User: The target is UPF0102 protein A2912_02570 from Candidatus Buchananbacteria: MDRLSLGKIGEKYARHYLWWRGYKILTANYRKRFGEVDLICKKGRTVVFVEVKTRRGLAAGWPEEAVTPEKLEKIMAAGLSYLAESRRRSDWRIDVLSILVNDQNQPIEIKHFKDVN
The starting minibinder is: MKTKKERREEVKAMIAEIEAIIEELKKADKPELKEKIEASKKLLRVAERFLRAGEKSIDAAYDIAEFILKILQ

Computed backbone of the complex, before any changes:
Amino acid sequence: MDRLSLGKIGEKYARHYLWWRGYKILTANYRKRFGEVDLICKKGRTVVFVEVKTRRGLAAGWPEEAVTPEKLEKIMAAGLSYLAESRRRSDWRIDVLSILVNDQNQPIEIKHFKDVN
Amino acid sequence: MKTKKERREEVKAMIAEIEAIIEELKKADKPELKEKIEASKKLLRVAERFLRAGEKSIDAAYDIAEFILKILQ
Repeated sequence: MDRLSLGKIGEKYARHYLWWRGYKILTANYRKRFGEVDLICKKGRTVVFVEVKTRRGLAAGWPEEAVTPEKLEKIMAAGLSYLAESRRRSDWRIDVLSILVNDQNQPIEIKHFKDVN
Repeated sequence: MKTKKERREEVKAMIAEIEAIIEELKKADKPELKEKIEASKKLLRVAERFLRAGEKSIDAAYDIAEFILKILQ
């Protein structure tokens, strides 16, 4: 496991977590000049824009970093552009997946905050 | 090339153009346009918020407005 690629580690665990819970991954790292979405998934008839936050180290604890309103707007703008380009008529929401890993890049805790917009 | 005041006025003009296009598309009352119109309206509100948020957000507002114009034609 690559200790220098925390973002890739977080995405790997996020995909696994979501898969086990019935989410279908539609795309990853969807980017526009005005915003980006880490994972775009489908759960039932709902398209879910997922922000993945990954931290290493027990001493850091959970960053009490709610996604800022500005960041939520950027995620929403990018996610809506995805729906428009893919011609999907779907309900949508924004979720945050917070992943804490140890120094061996093993997940200590995963918190899933649904519908944070 | 462009001053921030000029960029801001350009975004305002783009928003006005988008509003006019949305009104024309609504008159067509076609079901296949409903999602595009709704997405564009939500994105337009985001662009407007960025425009009001200050100098750092004008480029984001511009980029969103440009995207909306592209998907509406």
Where do they meet?

Reply: Binder helices 2 and 3 cover a target helix running through Glu73, Ala77, Leu80 and Ala84, a nonpolar stretch with charged ends. Helix 3 also reaches target Arg33 and Phe34. However plausible, the structures and binding effects described here are computed, not measured.

User: What do A60L and D63Q do in helix 3?

Reply: The modelled interface stays about the same. Leu60 gains packing against target Phe34 and Lys74, but Gln63 gives up the salt bridge to target Arg33, and binder Phe50 loses touch with Lys74. Gains and losses may cancel, and neither change is kept.

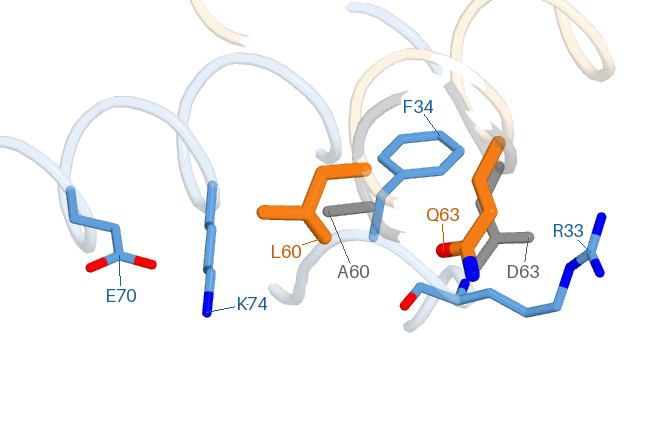
D63Q and A60L, with old side chains gray, new ones orange, and target Arg33, Phe34, Glu70 and Lys74 blue. These views use one predicted model apiece and draw its polar contacts as dashes; the discussion ignores those that don't recur across predictions.

User: And A39I, in helix 2?

Reply: This improves the modelled interface and becomes the best design so far. Alanine only grazes target Leu80, whereas isoleucine rests against Leu80, Leu83 and Ala84, probably filling a hydrophobic gap. Binder Ile71 also gains contact with target Ala84.

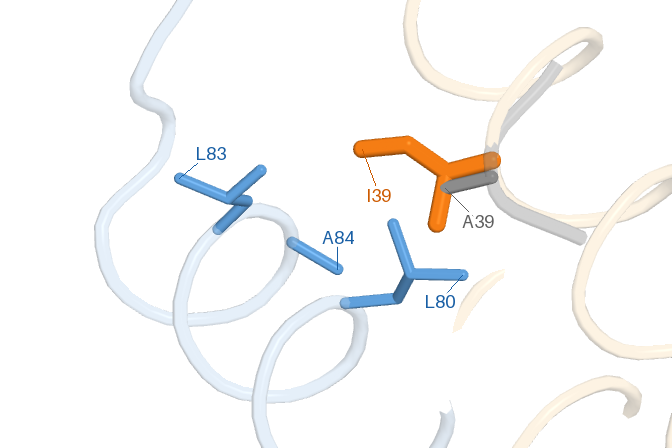
A39I beside target Leu80, Leu83 and Ala84.

User: Building on that, what about E66D in helix 3?

Reply: The modelled interface holds level, so Glu66 stays. The shorter aspartate loses a faint contact with target Arg33, while binder Lys42 and Ile71 lose target Trp92 and Ala84 respectively, at no evident cost.

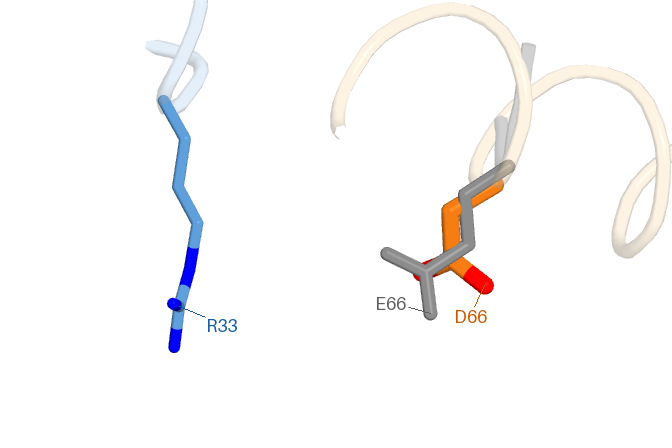
E66D near target Arg33.

User: Suppose E35D and R49Y in helix 2 accompany F67R in helix 3.

Reply: The modelled interface deteriorates sharply, and the mutant is dropped. It cannot be placed reliably, so its contacts are unknown. Previously, Glu35 meets target Arg89, Arg49 pairs with target Glu73, and Phe67 spans target Lys32, Phe34, Ser81, Ala84 and Glu85. Disturbing any of these could matter.

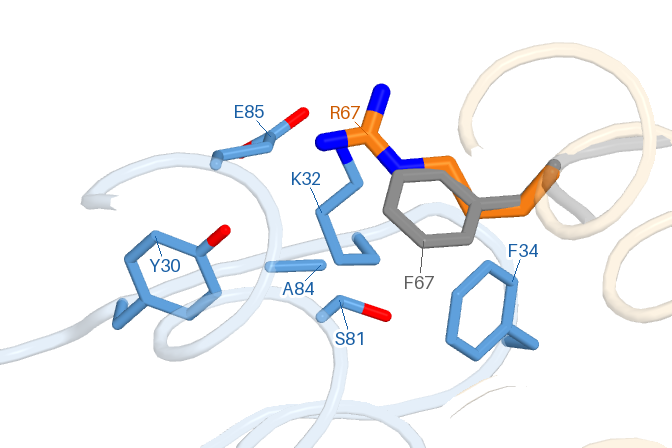
F67R laid onto the earlier design's pose, with target Tyr30, Lys32, Phe34, Ser81, Ala84 and Glu85.

User: How about I39D with F67M?

Reply: Here the modelled interface deteriorates, so neither is kept. Asp39 retains target Leu80 but loses Leu83 and Ala84, and Met67 holds only target Phe34 and Ser81. A charge on a nonpolar patch is a plausible cause, though the changes are not separated.

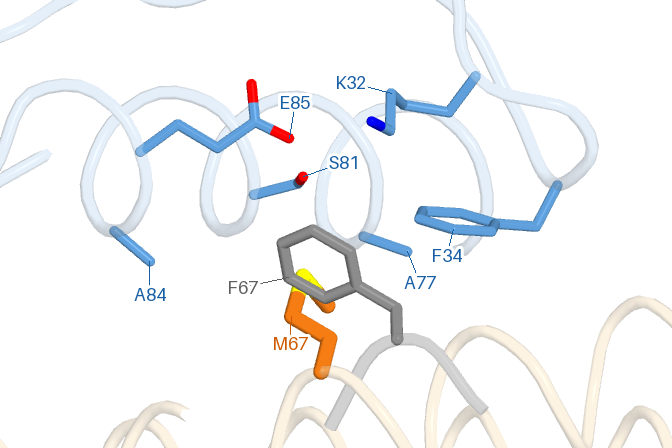
F67M among target Lys32, Phe34, Ala77, Ser81, Ala84 and Glu85.

User: What does K70D do in helix 3?

Reply: It leaves the modelled interface much as it is, and is not adopted. Lysine merely brushes target Glu85 and aspartate has no lasting contact, suggesting a peripheral position.

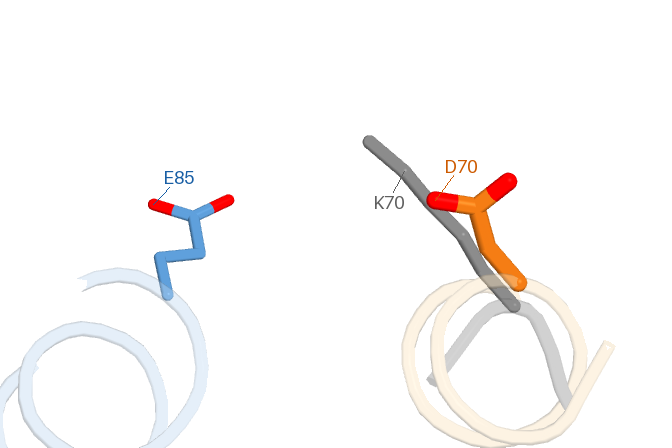
K70D near target Glu85.

User: And L43F and F50S in helix 2, plus I71V in helix 3?

Reply: The modelled interface deteriorates greatly, and all are discarded. This mutant has no dependable placement. Leu43 normally sits on target Ala77 and Leu80, where a ring may be too bulky. The smaller replacements could also sacrifice Phe50's packing on target Glu73 and Lys74, and Ile71's on target Ala84.

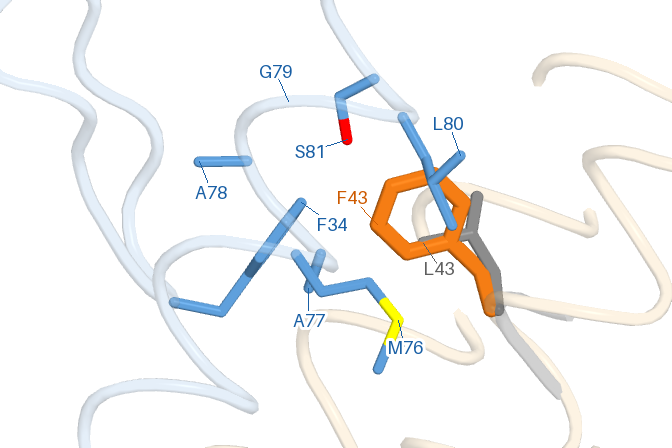
L43F laid onto the earlier design's pose, with target Phe34 and Met76 through Ser81.

User: What about E35F?

Reply: The modelled interface improves greatly, making this the best design so far. Glutamate lies against target Arg89 alone, while phenylalanine adds Leu83 and Arg88. The ring probably extends the hydrophobic contact, since arginine offers a nonpolar stem as well as a charge.

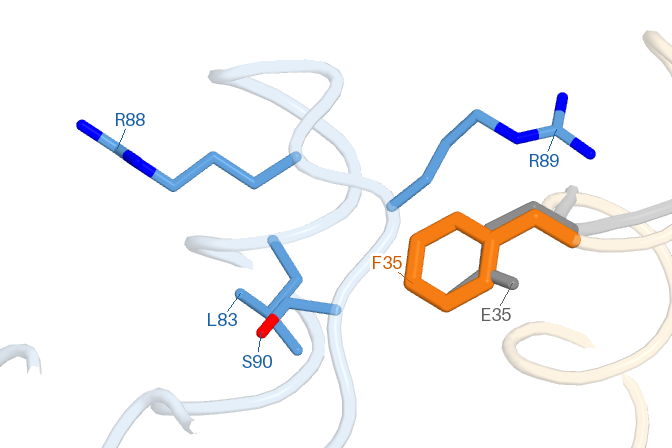
E35F beside target Leu83, Arg88, Arg89 and Ser90.

User: How do E32D, I39E and L43P fare, all in helix 2?

Reply: Together they make the modelled interface deteriorate severely, and are rejected. No trustworthy arrangement emerges. Beforehand, Glu32 makes a backbone hydrogen bond with target Arg89, and Ile39 and Leu43 share target Leu80. Proline may distort the helix, and Glu39 may bury a charge.

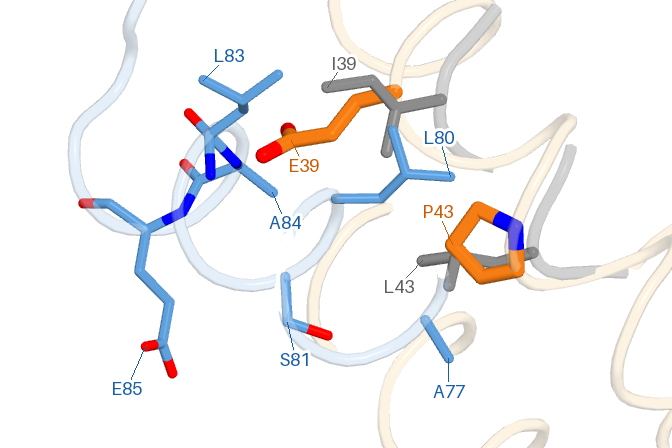
L43P and I39E laid onto the earlier design's pose, with target Ala77, Leu80, Ser81, Leu83, Ala84 and Glu85.

User: What happens with K42L in helix 2 and F67Q?

Reply: The modelled interface improves, and both carry forward. Leu42 loses lysine's contact with target Trp92 but gives Leu80 a nonpolar partner. Gln67 covers less than phenylalanine, yet keeps target Phe34 and Ser81 and hydrogen-bonds to Glu85. Either change could be responsible.

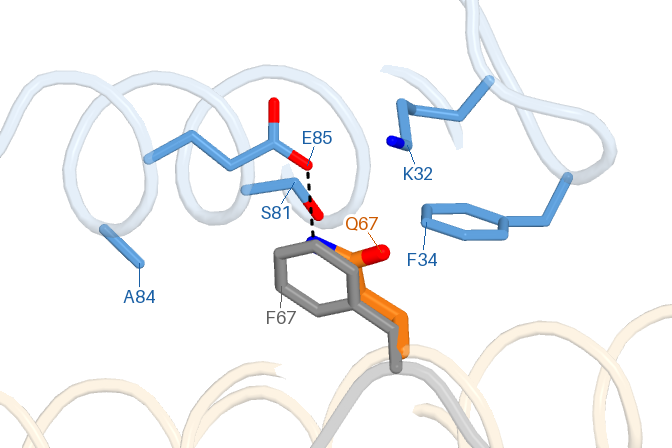
F67Q among target Lys32, Phe34, Ser81, Ala84 and Glu85.

User: And L43Y alone?

Reply: The modelled interface deteriorates drastically, so Leu43 stays. The mutant finds no convincing position on the target. Leucine's space against target Ala77 and Leu80 seems too tight for a ring, which also fits the mutant containing L43F.

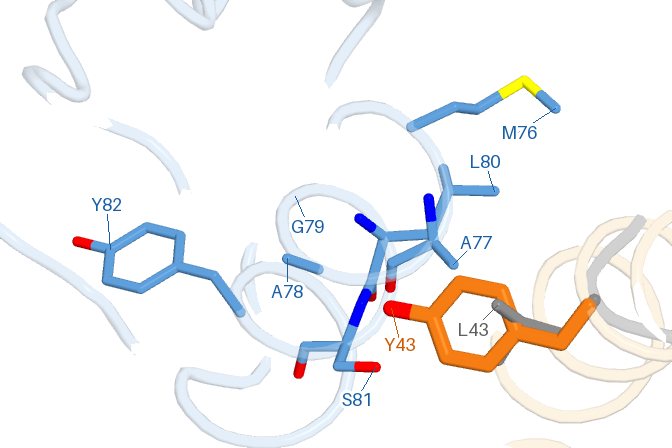
L43Y laid onto the earlier design's pose, with target Met76 through Tyr82.

User: What about E66R?

Reply: The modelled interface is essentially unchanged, and Glu66 remains. Its glancing contact with target Arg33 disappears with nothing stable in its place. As with E66D, the position appears to contribute little.

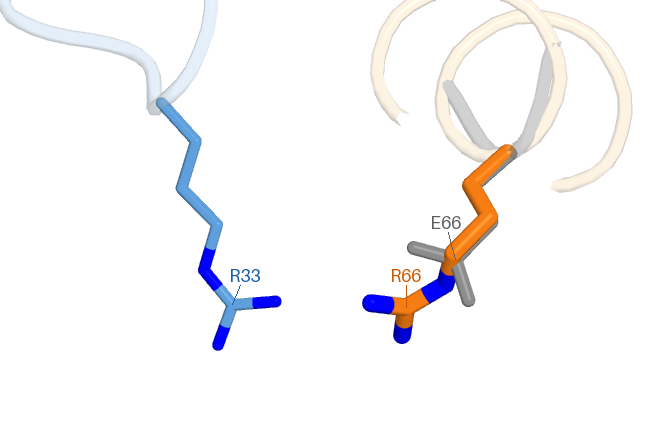
E66R near target Arg33.

User: How does F35E with I39Y turn out?

Reply: The modelled interface deteriorates steeply, and the pair is dropped. Glu35 forms a salt bridge with target Arg89 but loses the ring's packing on Leu83 and Arg88. Where Ile39 now touches only target Leu80, Tyr39 adds Leu83, Ala84 and a hydrogen bond to Arg88's backbone. These apparently cannot offset undoing E35F, though tyrosine's own effect is unresolved.

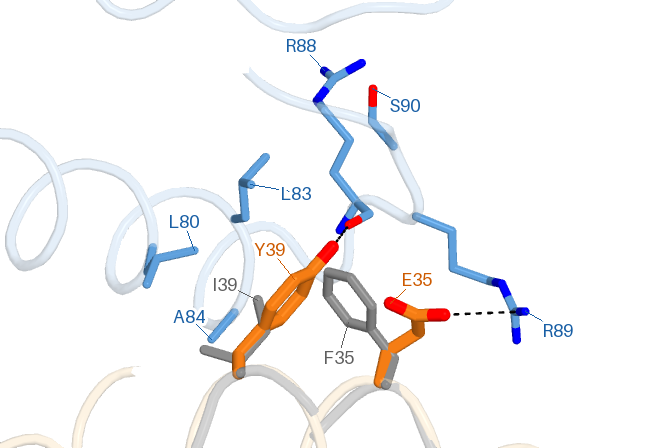
I39Y and F35E with target Leu80, Leu83, Ala84, Arg88, Arg89 and Ser90.

User: And V46I in helix 2, S57T in the loop and A60D in helix 3?

Reply: With these the modelled interface improves, giving the best design so far. Ile46 extends valine's contact with target Glu73 to Met76 and Ala77. Asp60 replaces a faint touch on target Phe34 with a salt bridge to Lys74, albeit near the like-charged Glu70. Thr57 just reaches target Glu70, unlike serine. Packing and charge pairing may both help.

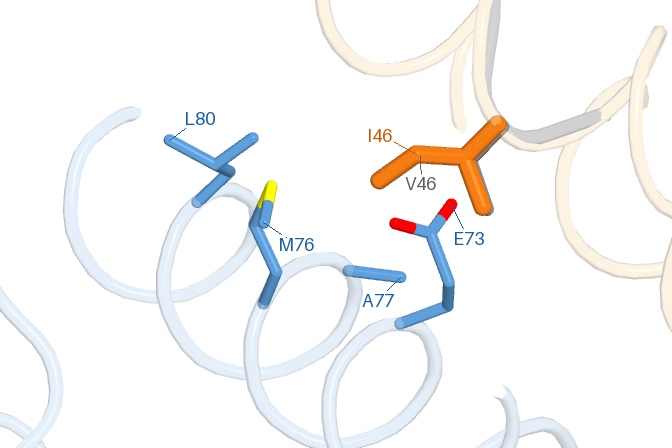
V46I beside target Glu73, Met76, Ala77 and Leu80.

User: What about L33I in helix 2, with F50L and Q67R?

Reply: The modelled interface deteriorates heavily, so none is retained. Binder position 33 has no lasting target contact either way. Leu50 only skims target Glu70 and Glu73, losing the ring's packing on Glu73 and Lys74. Arg67 turns the hydrogen bond to target Glu85 into a salt bridge, but loses Ser81 and approaches the positive Lys32. Lost packing, repulsion or both may explain it.

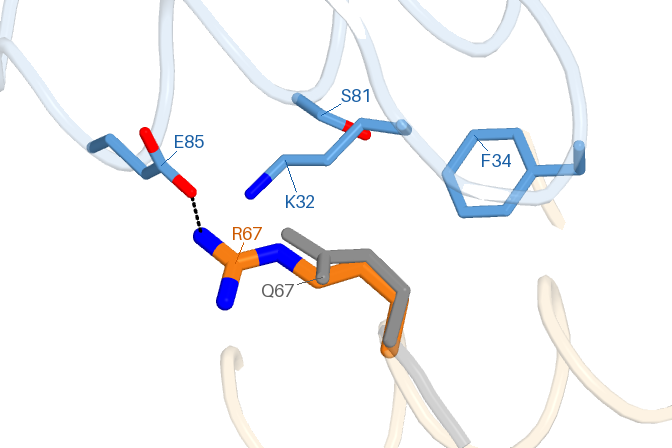
Q67R among target Lys32, Phe34, Ser81 and Glu85.

User: And F35W?

Reply: The modelled interface is about as good as before, so Phe35 stays. Tryptophan keeps target Leu83, Arg88 and Arg89 and adds Ala84 and Arg87. The contacts do not explain why this brings no gain.

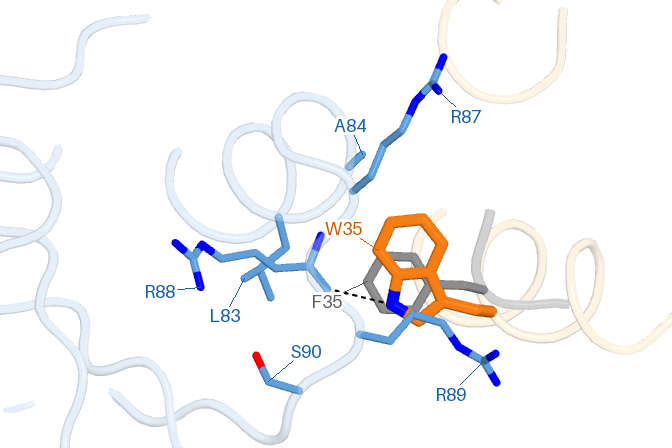
F35W beside target Leu83, Ala84 and Arg87 through Ser90.

User: Which design is best overall?

Reply: It carries E35F, A39I, K42L, V46I, S57T, A60D and F67Q. Its modelled interface improves greatly on the start and is predicted with confidence. Its sequence is: MKTKKERREEVKAMIAEIEAIIEELKKADKPELKFKIEISKLLLRIAERFLRAGEKTIDDAYDIAEQILKILQ

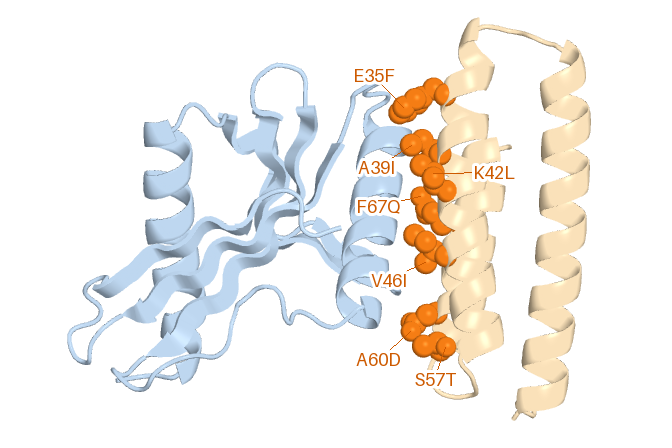
The final complex, with the target pale blue, the binder pale orange and side chains that differ from the start as orange spheres.

User: What does this target want from a binder?

Reply: The predictions favor a hydrophobic face on helix 2 against target Met76, Ala77, Leu80 and Leu83. Single changes support an aromatic ring at binder position 35, isoleucine at 39 and leucine at 43. Leu42 and Ile46 join that face, with support only from combined changes, and Phe50 covers target Glu73 and Lys74.

On helix 3, binder Asp63 and Ile64 lie against target Phe34, and Ile71 against target Ala84. The favored design also has polar pairs: binder Arg49, Asp60 and Gln67 with target Glu73, Lys74 and Glu85 respectively. Binder positions 66 and 70 seem tolerant.

The predictions argue against a ring at binder position 43 and glutamate in place of Phe35. Less certainly, because those changes come in groups, they disfavor proline at 43, acids at 39, smaller residues at 50 and arginine at 67.